Client: My target is a cupin domain-containing protein from Pseudomonadota, and my starting design is a 67-residue minibinder.

Target: MPLSQDILGTYLHFRDDGRADTVPVTDAFWADLSAGRLPQLDQGRLMTAFTFSEPWATWERHPAGEELVLLLSGAADLVLDLPGGEQVTQLQTPGAYVLVPPNVWHTARTSLPTTLLFLTPGAGTEHRPIHR

Starting design: DRSRRERRNSRRFGLLFRRLSRLAARPDATVEELEEEFGLSREQLEELIEEMDDDQREIMQEILDRN

Here is the predicted structure of the unmutated complex.
Amino acid sequence: MPLSQDILGTYLHFRDDGRADTVPVTDAFWADLSAGRLPQLDQGRLMTAFTFSEPWATWERHPAGEELVLLLSGAADLVLDLPGGEQVTQLQTPGAYVLVPPNVWHTARTSLPTTLLFLTPGAGTEHRPIHR
Amino acid sequence: DRSRRERRNSRRFGLLFRRLSRLAARPDATVEELEEEFGLSREQLEELIEEMDDDQREIMQEILDRN
């Protein structure tokens, strides 16, 4: 029987052809990723999860599509850098989410251990330092 | 080649920076801990940093300076 899996330990890669692969999050995965050996993950969408205890050091934006940012545990402010100013959405209840539009700079702020789930488009993602 | 670099680095650095946020909760994070988090030797980590653009290096430095 297929096993249930923890999204923190096994990511999901949804390919453009509609198929999906599990991606075990092991030391080998991080080594391969760091070395640039996983370019196939740049297509489609990747479902991941991370636990943060500090505000992000970056703004991110994704030209290829929307990014789901969903709270699994803890609490976080999701901040969009919009032409009229910062828009802050508080994620405080498990299951709460923001669907971030393409090309919108966003970051997350938290002061307690917080686990977020992401569904992220791959192509052309950009980062900038938080203080610029 | 900008297009090739964008394809190879788009997801790669996004995931690496999100993983590094774990180190920001550790006031004594070190180069050795970066090696461990990335699964790289010191030499490979130095090569990775050379592939970064100026913005990516500034982000890396900010994460390290939080410790």

How does it sit?

Consultant: The binder's second helix lies across the target: R11 hydrogen-bonds to the backbone of target L41 and T120, L15 rests on target L33, L46 and F50, and R18 forms salt bridges with target E60 and E67. The binder's fifth helix covers target H127 to R132. All structures and binding outcomes here are computed, not measured.

Client: The first round is R8A+R18K+G39F. Binder R8 grazes target D42, G39 grazes target A31, and R18, besides its salt bridges, lies against target F50, F52 and F118.

Consultant: Predicted affinity rises, making this the current lead. F39 covers target D27, W30 and A31. K18 keeps the aromatic contacts and the bridge to target E60, gives up E67 and adds W56, while A8 only brushes target T125. A ring in place of glycine plausibly buries more surface, but no single replacement can take the credit.

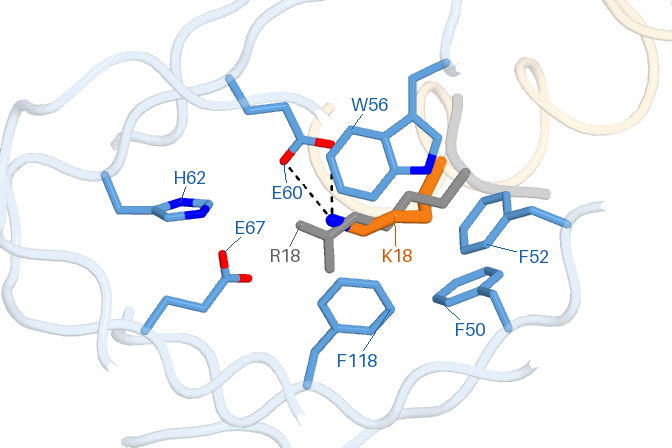
R18K near target F50, F52, W56, E60, E67 and F118, with the old side chain gray, the new one orange and target residues blue. Only one of the repeated predictions is pictured each time, with dashes for its possible hydrogen bonds; the discussion ignores those that don't recur across predictions.

Client: What about A25V? Binder A25 rests on target E54.

Consultant: Computed binding is about the same, so the current lead stays. V25 only skims target E54 and P55, suggesting that the extra carbons find nothing to fill.

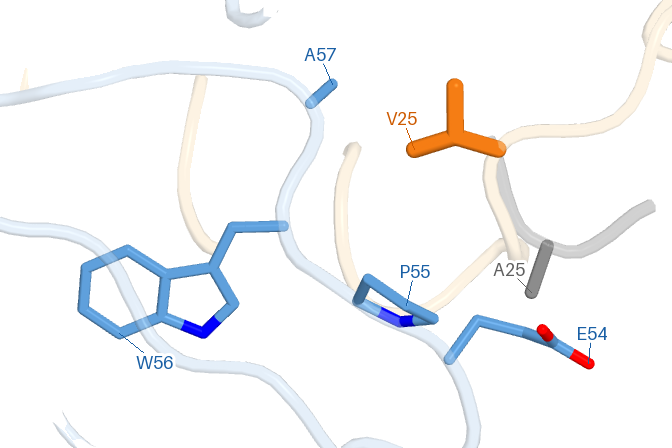
A25V beside target E54, P55, W56 and A57.

Client: Next is A8L+L16F+E62L. Binder L16 sits against target L33, while A8 and E62 hardly reach target T125 and P129, respectively.

Consultant: There is no real predicted change, and nothing is kept. None of the new side chains holds a steady target contact, although binder F38 now meets target W30. Hydrophobic bulk probably helps little unless it lands on the target.

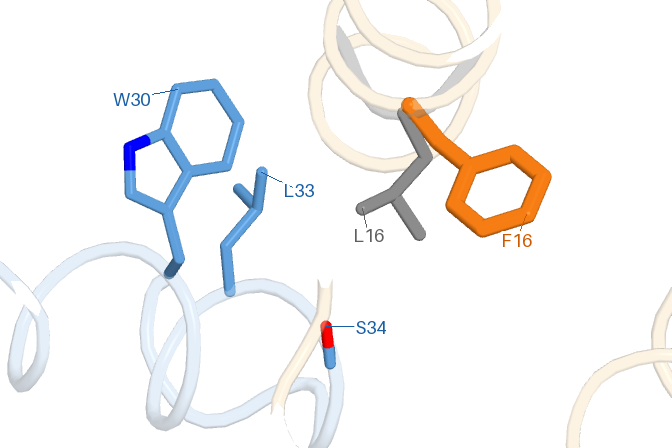
L16F near target W30, L33 and S34.

Client: And F17M alone? Binder F17 leans on target H127.

Consultant: Computed binding goes up, and M17 joins the current lead. It still touches target H127, while binder S21 leaves target F52 to hydrogen-bond with target A57 and T58. Flexible methionine may let the helix settle more comfortably than a rigid ring does.

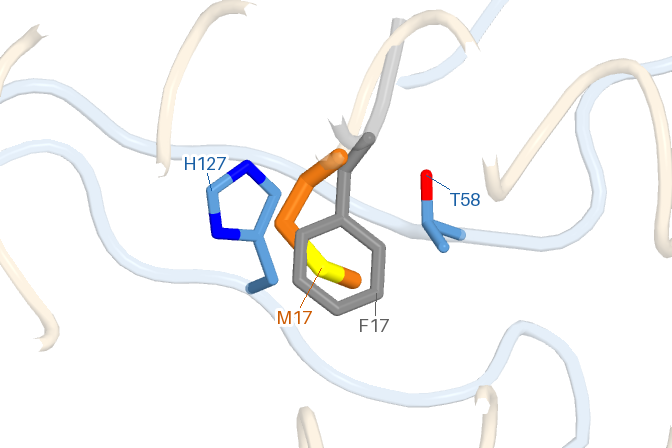
F17M with target T58 and H127.

Client: Then R11N+P27A. Binder R11 now hydrogen-bonds to the backbone of target L41, G44, T120 and P121. P27 has no steady target contact.

Consultant: That is a predicted loss, so neither is kept. Of those backbone bonds, N11 retains only the one to target L41, and A27 stays off the target. Binder S21 also loses target T58. Asparagine is probably too short to span arginine's partners, though removing the proline could contribute.

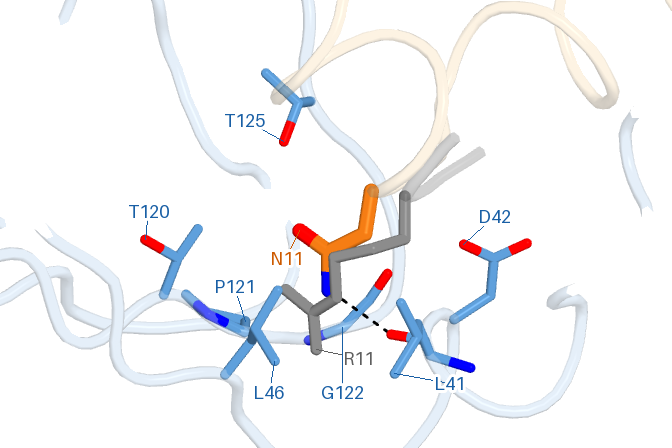
R11N among target L41, D42, L46, T120, P121 and G122.

Client: How about Q56L+I59F? Binder Q56 brushes target H127, and I59 sits on target T58 and P129.

Consultant: Predicted affinity falls sharply, and the pair is dropped. L56 presses against target H127, and F59 keeps target P129 but trades T58 for A57. Binder S21 loses target T58 too. The ring may be too bulky here, or the polar glutamine may be missed; this round cannot separate them.

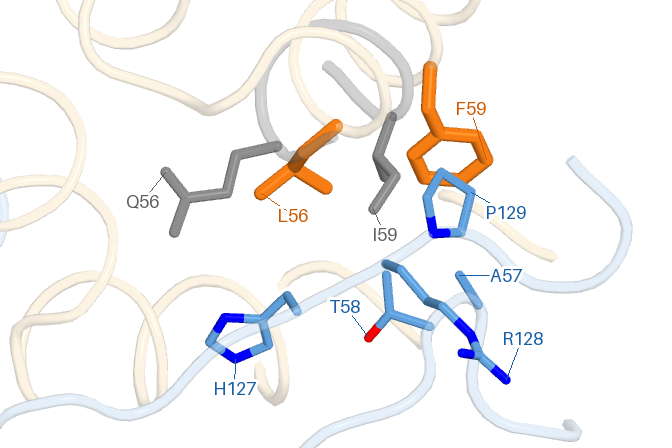
Q56L+I59F with target A57, T58, H127, R128 and P129.

Client: Now R26N+P27A+F39G. Binder R26 skims target E54, P27 has no steady partner, and F39 covers target D27, W30 and A31.

Consultant: It is predicted to bind much worse, so the current lead stands. G39 merely grazes target A31, N26 grazes target S53 and E54, and A27 remains out of contact. Binder L15 also slips off target L46. Losing the ring's packing is a likely cause, consistent with the first round, but again it is not isolated.

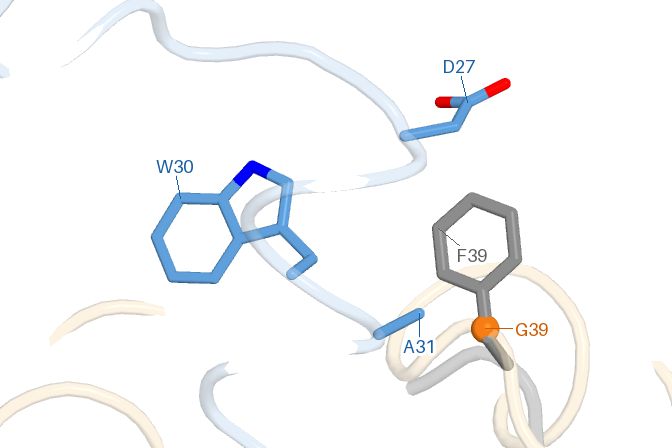
F39G beside target D27, W30 and A31.

Client: What of R22Q+R26N+L40F? Binder R22 bonds to the backbone of target T51 and lies on F52, R26 skims target E54, and L40 rests on target S34.

Consultant: Computed binding goes down, and the set is left behind. The binder shifts: Q22 keeps target T51 but moves onto F50, N26 loses contact, and F40 lands on target D27, W30 and A31. Binder N9 loses its backbone bond to target G124, and R11 its bond to target D42. The shift may cost more than the new packing returns.

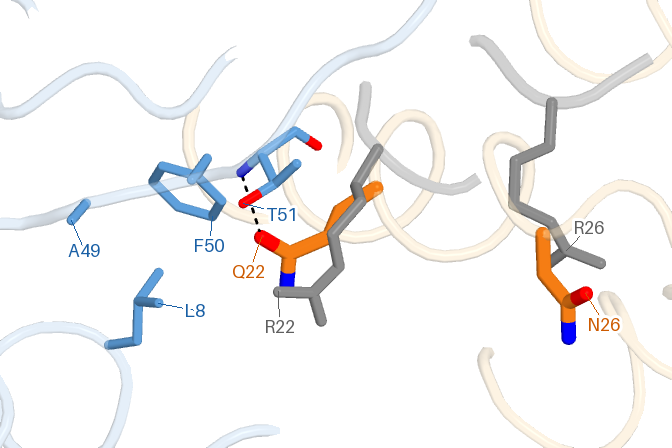
R22Q+R26N near target A49, F50 and T51, with the old binder laid onto the new pose.

Client: And L16I+R26N+L40F? Binder L16 touches target L33, with R26 still near target E54 and L40 on target S34.

Consultant: A large predicted loss, so nothing carries forward. I16 moves to target S34, which F40 also touches, and N26 only brushes target T51 to S53. Binder F38 loses its bond to target S34, and F39 leaves target W30. Crowding around that serine could be responsible.

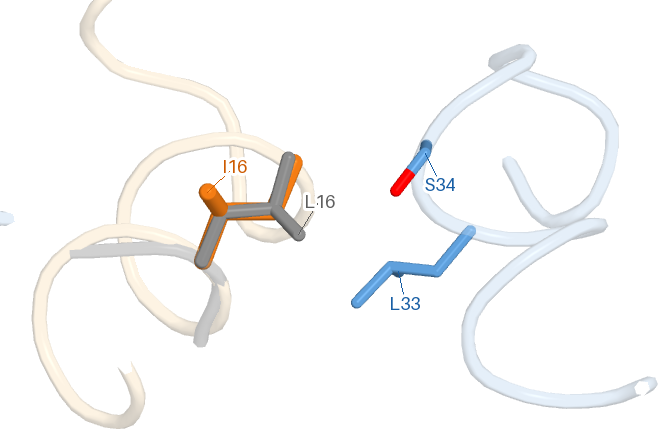
L16I with target L33 and S34.

Client: Next, L15I+R22Q. Binder L15 lies on target L33, L46 and F50, and R22 contacts target T51 and F52.

Consultant: This one is predicted to bind better and becomes the current lead. I15 keeps those hydrophobic partners and adds target W30. Q22 lies on target F52 and E54 and bonds to the backbone of S53 and E54. Binder R11 gains a bond to target G122, although S21 loses target T58. Isoleucine's branching may fit the patch more closely, and glutamine's amide suits exposed backbone. Still, R22Q also appeared in a predicted loss, and neither replacement is tested alone.

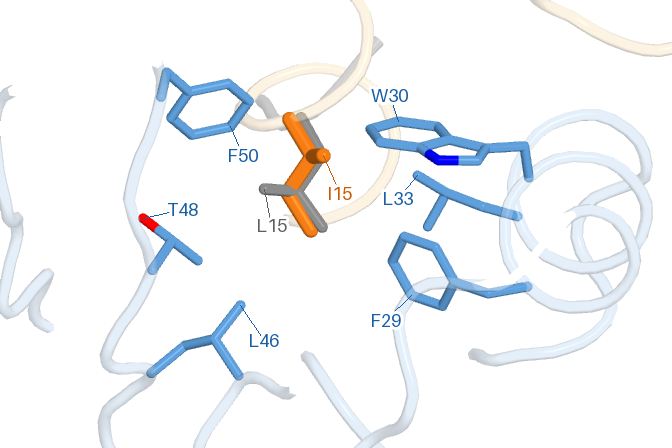
L15I among target F29, W30, L33, L46, T48 and F50.

Client: What does R11L do? Binder R11 bonds to the backbone of target L41, G44, T120, P121 and G122, and packs against L41, D42, L46 and G122.

Consultant: Computed binding drops steeply, so arginine stays. L11 still packs into the site, but its side chain makes no hydrogen bonds, and binder I15 loses target F50. This lone replacement suggests that packing is not enough: the site seems to need a long side chain donating hydrogen bonds to backbone carbonyls.

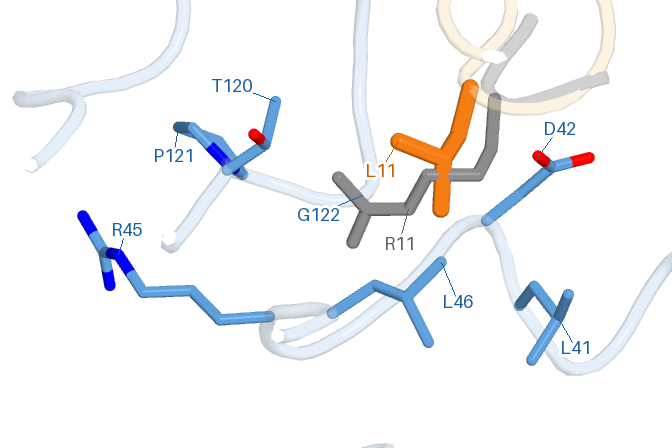
R11L among target L41, D42, L46, T120, P121 and G122.

Client: And R11N+P27A on the current lead? Binder R11 has those same backbone partners, and P27 is still off the target.

Consultant: Predicted affinity falls again, and the pair is discarded. N11 bonds to target L41 and, through its own backbone, to target D42 and G122, but misses G44, T120 and P121. A27 gains nothing. As before, polarity without reach appears insufficient.

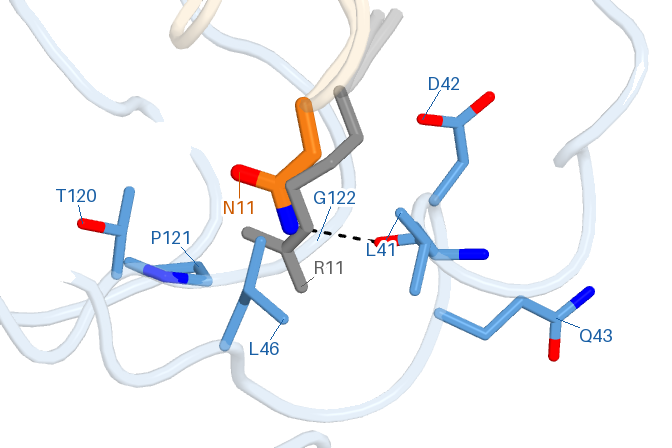
R11N with target L41, D42, Q43, L46, T120, P121 and G122.

Client: How about F13A? Binder F13 makes only glancing contact with target H127.

Consultant: The predicted loss is large, so F13 is retained. A13 makes the same glancing contact, which explains little. Elsewhere, binder I15 loses target F50, K18 loses target W56, and Q22 loses its bond to target S53. The ring may support the binder's own fold and so position the binding helix.

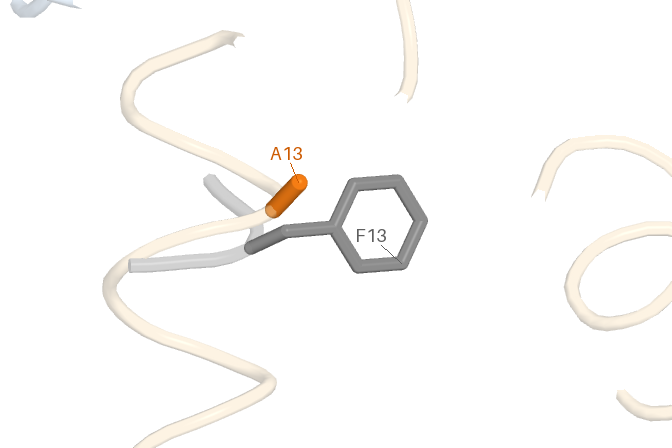
F13A, with no target residue close enough to be drawn.

Client: Then E32D, in the binder's third helix. E32 has no steady target contact.

Consultant: Computed binding goes down, so glutamate stays. D32 is also off the target, and the contacts offer no explanation. Aspartate generally favors helices less than glutamate does, which might matter.

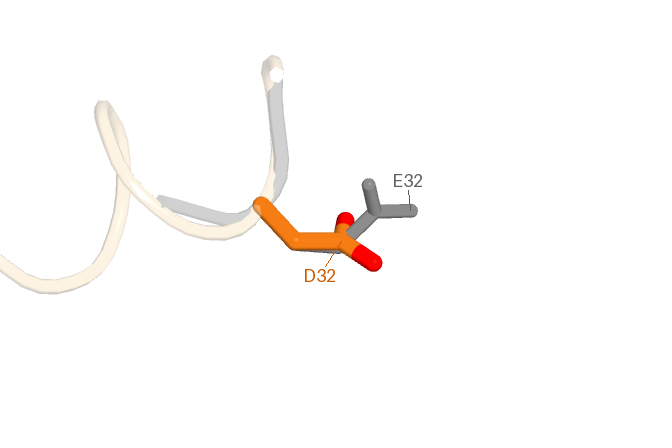
E32D, with no target residue near enough to show.

Client: What about E58Q? Binder E58 rests on target P129 and forms a salt bridge with target R132.

Consultant: It is predicted to bind worse and is not adopted. Q58 keeps target P129 but loses the bridge, while binder I15 leaves target F50 and Q22 trades its bonds to target S53 and E54 for T51. Because glutamine is nearly the same size, the missing negative charge is the likely cause.

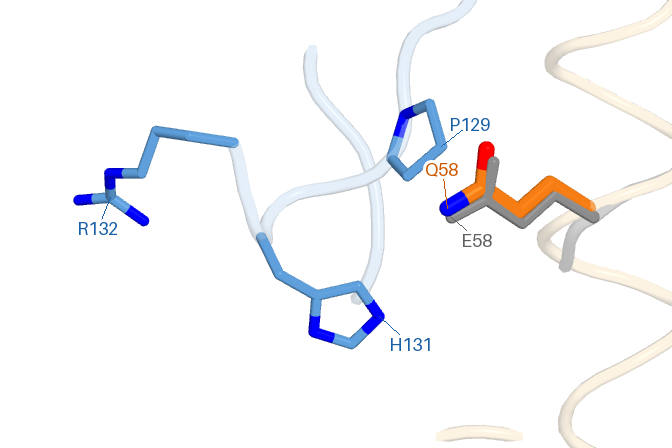
E58Q near target P129, H131 and R132.

Client: And R4E+R26N+L40F? Binder R4 has no steady partner, R26 now lies on target E54, and L40 on target S34.

Consultant: Predicted affinity falls a long way, leaving the current lead in place. E4 stays off the target, N26 hardly reaches target E54, and F40 spreads over target W30, A31 and S34. Binder N9 loses its backbone bonds to target G124 and T125. Every round containing R26N+L40F gives a predicted loss, so that pair is suspect, though the blame cannot be divided.

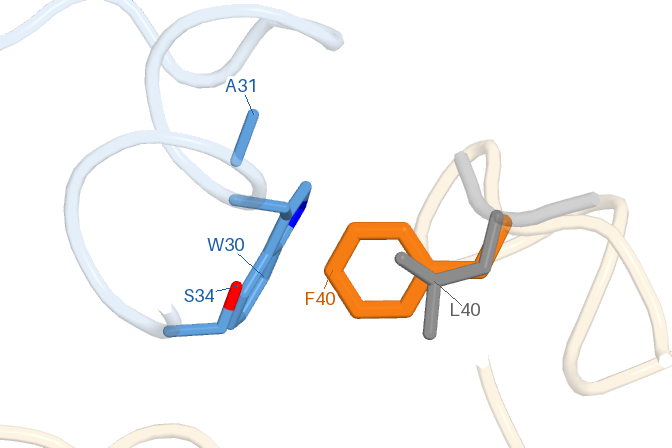
L40F with target W30, A31 and S34, the old binder laid onto the new pose.

Client: Which design comes out best, then?

Consultant: The one carrying R8A+L15I+F17M+R18K+R22Q+G39F. It is predicted to bind far better than the start, with a confidently modelled interface.

Final design: DRSRRERANSRRFGILMKRLSQLAARPDATVEELEEEFFLSREQLEELIEEMDDDQREIMQEILDRN

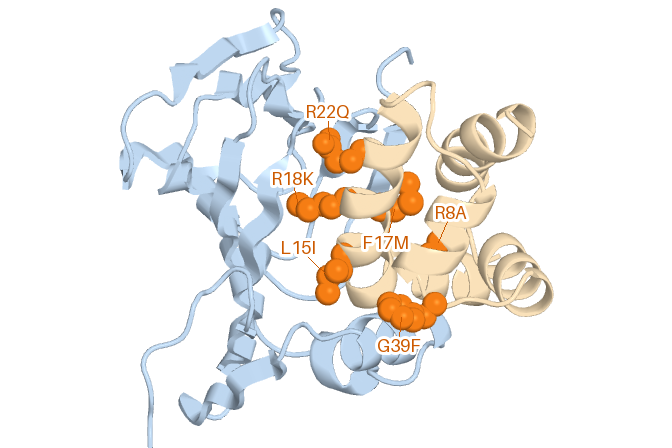
The final complex, with the target pale blue, the binder pale orange and side chains that differ from the start as orange spheres.

Client: What does this target want from a binder?

Consultant: The predictions favor arginine at binder position 11, reaching the target backbone at L41, G44 and T120 to G122. They favor hydrophobic cover around target W30, L33, L46 and F50, supplied by binder I15, L16 and F39, and flexible methionine at binder position 17 against target H127. Binder K18 lies among target aromatics while pairing with target E60, and binder Q22 bonds to the target backbone at S53 and E54, though the support for I15, K18, Q22 and F39 comes from combined replacements. An acid at binder position 58 is favored opposite target R132, as is keeping binder F13 and E32 despite their scant contact.

The predictions argue against shortening binder R11 or making it nonpolar, removing the ring of F13, neutralizing E58, and introducing Q56L+I59F or R26N+L40F. Extra hydrophobic bulk that finds no target surface brings no predicted gain.